Engineer: A phenylalanine flanked by glutamates stands out on the first helix of our target, a DinB superfamily protein from Planctomycetaceae.

The target sequence is: MAPSADEITHEFIQELVHLLEQSRHKIKHCLNQLDLDQIWWRPETGLNSVGNLMLHLCGNLNQWAVCGINGLEDKRQREQEFSSERRLTRDELEIMLNHTIEQACQVMQSLSASTLLEKREIQGFSVSVLGALSHTVPHFVGHTHQIIYLTRLQTGDQYQFDWSPDSEKRRVPI

The starting minibinder, 63 residues long, is: SPPVFFTEEQARRWTANLLFRLVGRLFFGERGARAIEQVYNDNPDVTGAELGEKSFFRLLELA

This is the structural model for those sequences.
Amino acid sequence: MAPSADEITHEFIQELVHLLEQSRHKIKHCLNQLDLDQIWWRPETGLNSVGNLMLHLCGNLNQWAVCGINGLEDKRQREQEFSSERRLTRDELEIMLNHTIEQACQVMQSLSASTLLEKREIQGFSVSVLGALSHTVPHFVGHTHQIIYLTRLQTGDQYQFDWSPDSEKRRVPI
Amino acid sequence: SPPVFFTEEQARRWTANLLFRLVGRLFFGERGARAIEQVYNDNPDVTGAELGEKSFFRLLELA
Repeated sequence: MAPSADEITHEFIQELVHLLEQSRHKIKHCLNQLDLDQIWWRPETGLNSVGNLMLHLCGNLNQWAVCGINGLEDKRQREQEFSSERRLTRDELEIMLNHTIEQACQVMQSLSASTLLEKREIQGFSVSVLGALSHTVPHFVGHTHQIIYLTRLQTGDQYQFDWSPDSEKRRVPI
Repeated sequence: SPPVFFTEEQARRWTANLLFRLVGRLFFGERGARAIEQVYNDNPDVTGAELGEKSFFRLLELA
């Protein structure tokens, strides 16, 4: 049987949700290995800290997946995501991360194939809902790996790898 | 091995394509995955958002 548009949509959404949940787990694993100074450390002027990247990830996901798809007002202050003046604690960062991902997943899981092609105005761009998700979720995944790298730069040989056969069993390698 | 990216948009494009290759393989086997890989190769100048849209329509064509 050929798959319907709704079946393809459902699977695509489930893969996006999986990627956000994997990212949440990896980021929390990194945060558990860093103190506050390390969370906000920048390797050089003009590069980002783990904390700044988390602000950026959550700002982007909220703007594109939470607010923009539903036509809601977005209060994002993008410049402040990269400023050294925002030094949230580990707990504050985790609460923000959890909340943002939960809201994004709720919005994504409510979507149907017919909604995916509707246009929205997000960050000055006219994009489909599908286009917005294809932008913001890969962006989240990419910066998650930057956070892992920044964590390893600081922990060195003390880095605790997040490996378990059980945590990897849900996916066939691509 | 992971590709080397020069910009965030290049990384977004590759990751979006990878997602659709997974969905294509699930529903259409290697034929689906190859079709989506071709979308990536044929569209070097579009954004990740546009690539996602083209990939979704390609899957609908295969259905």

How do they meet?

Analyst: Every structure and outcome here is computed, and none is measured. That phenylalanine, target Phe12, lies against binder Phe20. The binder's first helix runs from target His143 and Pro138 across to Glu11 and Pro3, while its third helix covers target Ile8, Leu116, Leu117 and Leu130.

Engineer: Would Leu22→Arg be a step backward for this binder?

Analyst: No, it is predicted to be a large step forward. Leu22, on the first helix, only grazes target Ile174. Arginine lies against target Glu15 and forms a salt bridge, so pairing opposite charges probably explains the gain. This mutant becomes the running best.

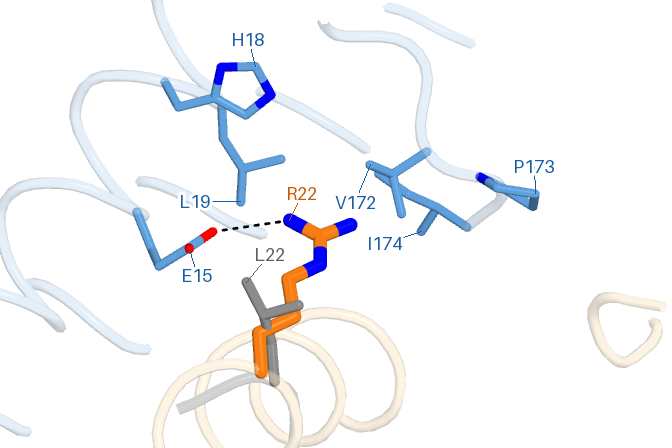
Leu22→Arg, with the old side chain gray, the new one orange, and target residues including Glu15 and Ile174 blue. Each close-up shows one of several predicted models, with close polar atoms joined by dashes; a bond that most other predictions lack is treated as absent in the text.

Engineer: Does Glu8→Leu/Ala49→Tyr help or hurt?

Analyst: It hurts predicted binding badly. On the first helix, leucine replaces a light polar touch on target His143 and Gln146 with packing against Gly142 and His143. On the third, tyrosine keeps alanine's contact with target Gly131 and adds Val127. Lost charge or added bulk could be responsible, but the two mutations cannot be separated.

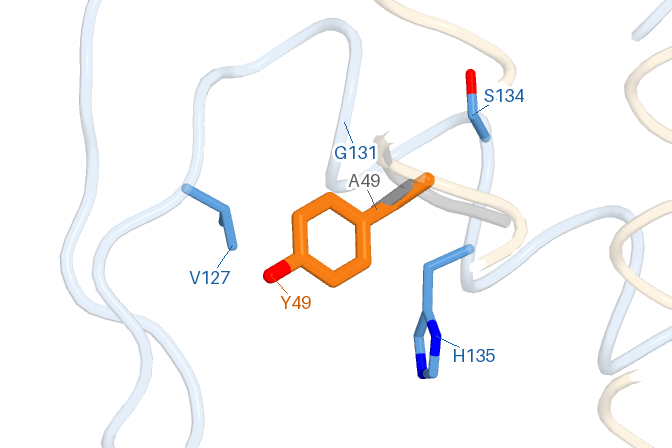
Ala49→Tyr beside target Val127 and Gly131.

Engineer: How does Glu53→Asn change affinity for the target?

Analyst: The prediction is that it lowers it. Both side chains hydrogen-bond from the third helix to target Ser128, but asparagine loses glutamate's packing against Ser128 and Gly131. Its shorter reach or missing charge may be the cost.

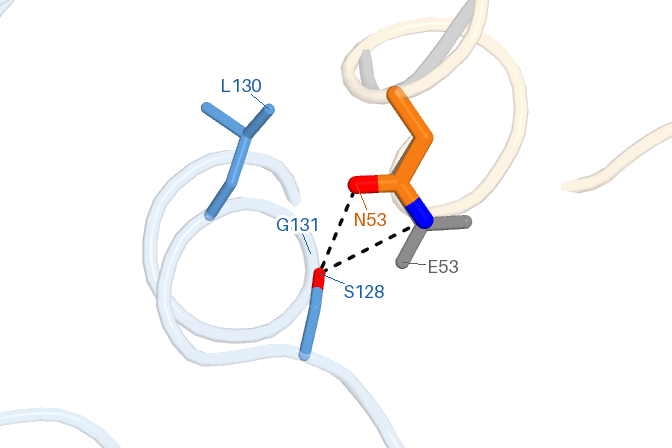
Glu53→Asn near target Ser128, Leu130 and Gly131.

Engineer: What is the effect of Ala63→Met on how well the binder recognises the target?

Analyst: Predicted recognition suffers greatly. Alanine, the binder's last residue, touches target Pro3, and methionine also reaches Ser4 and Ile8. Those added contacts do not explain the drop.

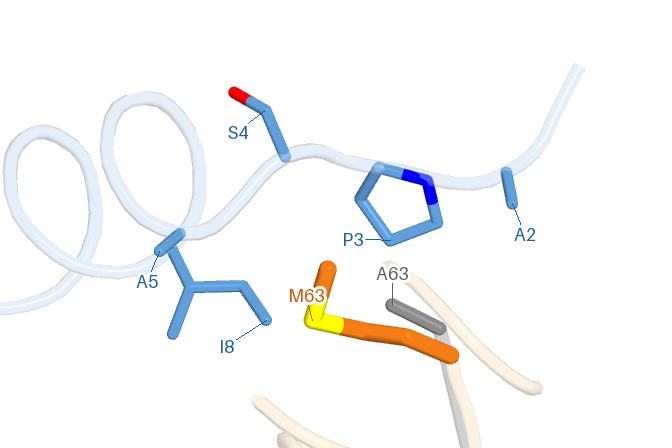
Ala63→Met beside target Pro3, Ser4 and Ile8.

Engineer: Is the Phe56→Val mutant an improvement over the running best?

Analyst: No, it is a large computed step backward. Phe56 extends from the third helix into the hydrophobic patch of target Ile8, Leu116, Leu117 and Leu130. With valine, the binder cannot be placed reliably, plausibly because so small a side chain cannot span that patch.

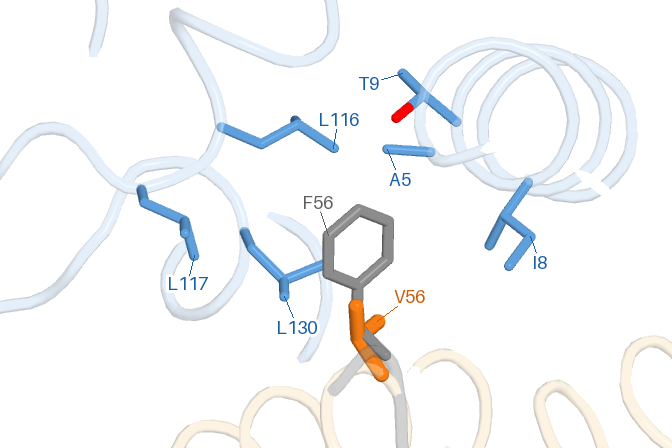
Phe56→Val among target Ile8, Leu116, Leu117 and Leu130.

Engineer: Does Arg22→Tyr/Phe28→Asn represent an improvement in binding?

Analyst: No, a severe regression is predicted, with no dependable bound arrangement. The mutant removes both the charge that pairs with target Glu15 and the first-helix ring that rests on target Pro3. Either loss could matter.

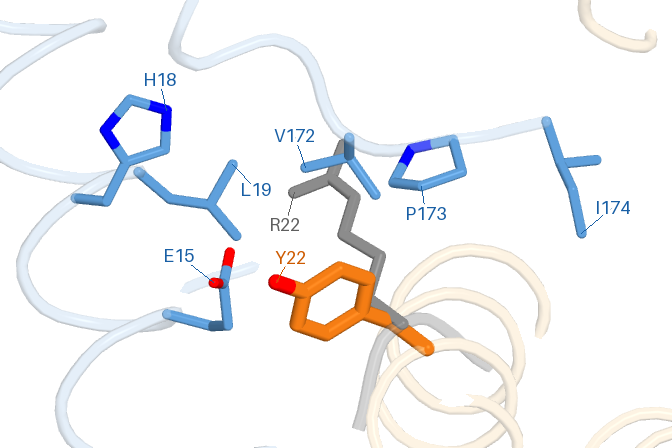
Arg22→Tyr near target Glu15, His18 and Leu19.

Engineer: Would Glu53→Arg set the binder back?

Analyst: Yes, modelled binding worsens sharply. The hydrogen bond to target Ser128 and the packing against Ser128 and Gly131 disappear, and arginine merely brushes Leu130. Asparagine keeps that bond and costs less, which suggests the bond matters.

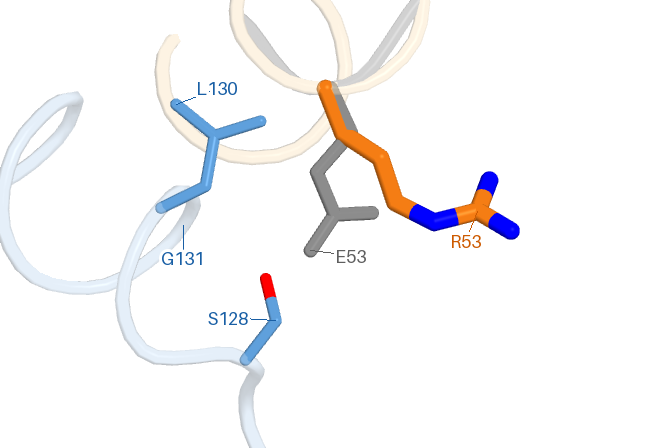
Glu53→Arg near target Ser128, Leu130 and Gly131.

Engineer: Does Ala63→Ile help or hurt?

Analyst: Neither, by prediction, so alanine stays. Isoleucine adds target Ser4 and Ile8 to the Pro3 contact, and binder Phe28 also gains Ile8. Methionine touches the same three residues and fares far worse, so these contacts are a poor guide to this position.

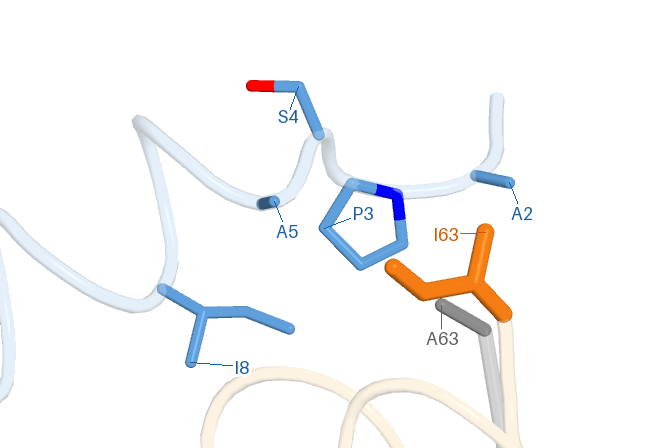
Ala63→Ile beside target Pro3, Ser4 and Ile8.

Engineer: How does Phe27→Tyr change affinity?

Analyst: It is expected to lower it greatly. Phe27, late in the first helix, lies against target Pro3, Glu7, Ile8 and Glu11, whereas tyrosine keeps only Pro3 and Glu11. The added hydroxyl may be hard to accommodate, since it needs both room and a polar partner.

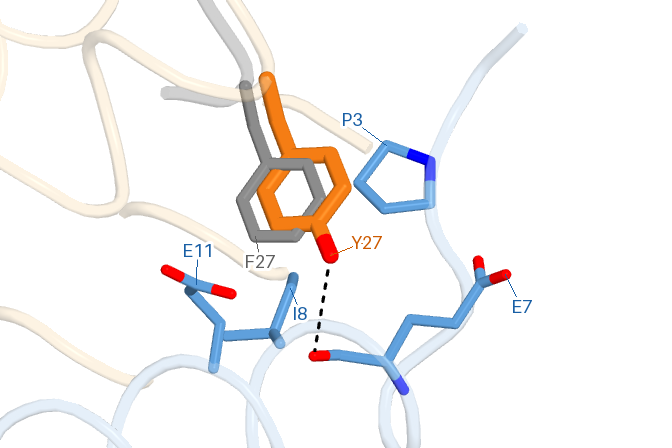
Phe27→Tyr among target Pro3, Glu7, Ile8 and Glu11.

Engineer: Help me understand what Leu26→Lys does to recognition of the target.

Analyst: Computed recognition improves greatly. Leucine, on the first helix, already rests against target Glu11 but offers nothing to its charge. Lysine keeps the packing and adds a salt bridge, the likely source of the gain. It joins Arg22 in the running best.

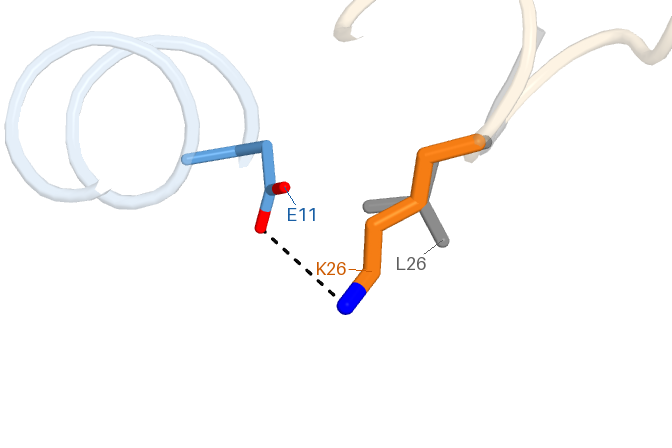
Leu26→Lys beside target Glu11.

Engineer: Is Val23→His an improvement over the running best?

Analyst: No, it is predicted to fall far behind. Val23 sits on the first helix against target Glu11, and the histidine mutant has no trustworthy placement. A larger, polar ring may fit poorly there.

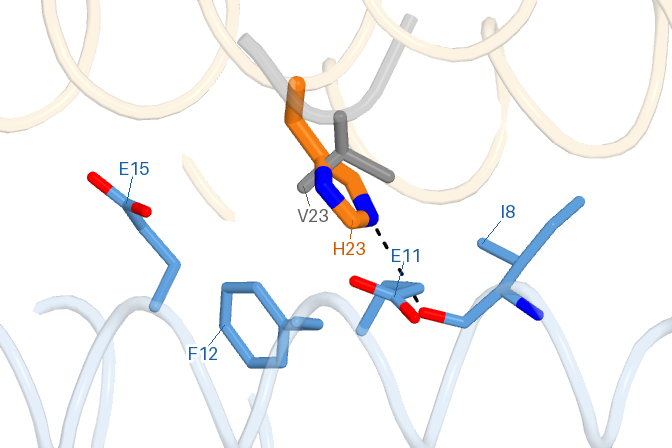
Val23→His near target Ile8, Glu11, Phe12 and Glu15.

Engineer: Does Arg22→Pro/Leu59→Val represent better binding?

Analyst: No, it is a predicted regression. Proline still touches target Glu15 but loses the salt bridge, and it generally strains helices. Valine, on the third helix, keeps leucine's contact with target Ile8. Elsewhere, binder Leu60 gains target Ile8, while binder Thr15 and Glu53 lose target Val141 and Gly131, respectively. Proline is the natural suspect, though its effect is not isolated.

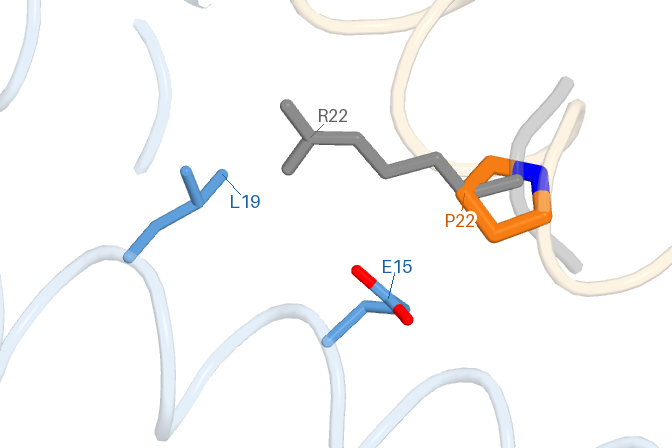
Arg22→Pro beside target Glu15 and Leu19.

Engineer: Would Leu59→Met/Leu60→Val be a step backward?

Analyst: Yes, predicted binding worsens greatly. Methionine retains the contact with target Ile8, but its neighbour, valine, gives up leucine's packing against target Ala5 and only skims Ile8. Binder Arg22 also stops packing against target Glu15, so the pair may shift how the binder sits.

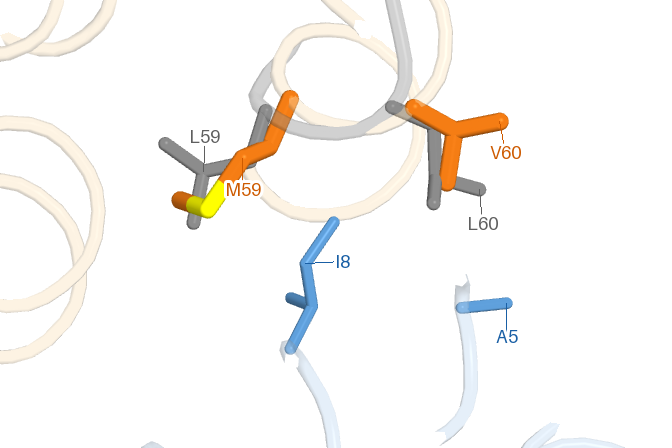
Leu59→Met/Leu60→Val beside target Ala5 and Ile8.

Engineer: Does Phe27→Leu/Ala63→Arg help or hurt?

Analyst: It helps predicted binding, and both mutations enter the running best. Leucine keeps target Pro3, Ile8 and Glu11 while releasing Glu7. Arginine keeps target Pro3 and adds Ile8, with no salt bridge. Binder Leu19 loses target Leu16. These exchanges do not clearly explain the gain, and neither mutation can take sole credit.

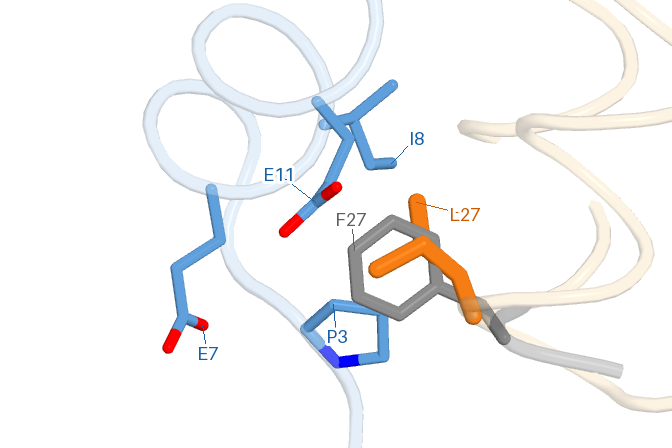
Phe27→Leu among target Pro3, Glu7, Ile8 and Glu11.

Engineer: How does Val23→Trp change affinity for the target?

Analyst: It lowers the expected affinity. Where valine touches target Glu11, tryptophan also contacts Ile8 and Phe12 and hydrogen-bonds to the Ile8 backbone. Binder Ala16, Leu19 and Phe20 gain contacts, but Leu19 loses target Phe12 and binder Glu53 loses target Gly131. Together with histidine, this suggests that bulk here disturbs the surrounding fit.

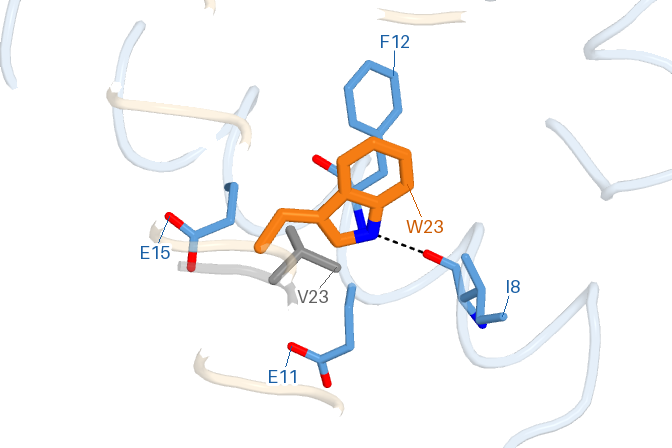
Val23→Trp near target Ile8, Glu11 and Phe12.

Engineer: And how does Leu27→Val affect recognition?

Analyst: Modelled recognition looks essentially the same, so leucine stays. Valine keeps target Pro3 and Glu11 but loses Ile8. Binder Leu19 gains target Glu15 and Leu16, and binder Val23 gains target Phe12, which may compensate.

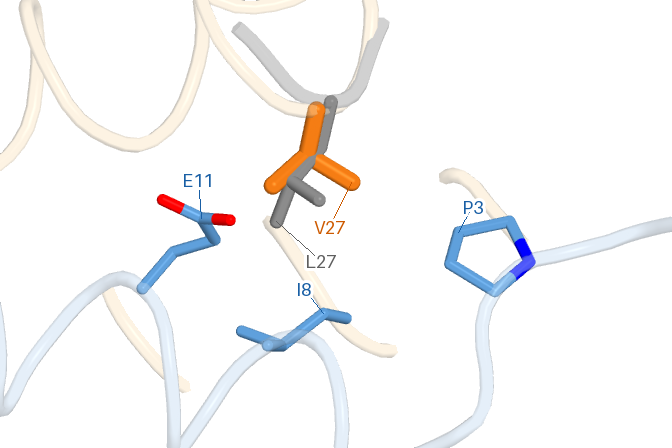
Leu27→Val beside target Pro3, Ile8 and Glu11.

Engineer: Which design is best overall?

Analyst: The one carrying Leu22→Arg/Leu26→Lys/Phe27→Leu/Ala63→Arg. It is predicted to bind far better than the start, with a confidently modelled interface.

Its sequence is: SPPVFFTEEQARRWTANLLFRRVGRKLFGERGARAIEQVYNDNPDVTGAELGEKSFFRLLELR

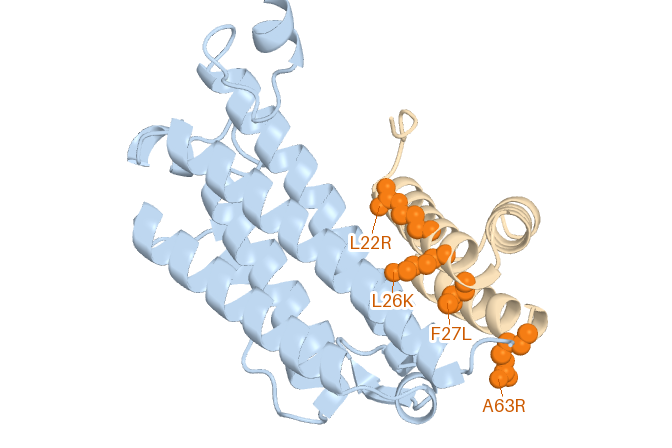
The final complex, with the target pale blue, the binder pale orange, and side chains that differ from the start as orange spheres.

Engineer: What does this target want from a binder?

Analyst: The predictions favor positive side chains facing its helical glutamates: binder Arg22 for target Glu15, and binder Lys26 for target Glu11. They also favor a large hydrophobic residue, Phe56, on the patch around target Ile8 and Leu130, and Glu53 as a hydrogen-bond partner for target Ser128. Binder position 23 does best with compact valine, and 27 accepts leucine or valine. Binder Leu19 and Phe20 cover target Phe12, and Arg12 and Thr15 cover target Pro138, though no mutant tests them.

They disfavor bulky rings at binder position 23, tyrosine at 27, asparagine or arginine at 53, valine at 56 and methionine at 63. Mutations at 8, 28, 49, 59 and 60 lose ground in pairs, so their individual roles remain uncertain. Extra contacts alone do not reliably improve predicted binding.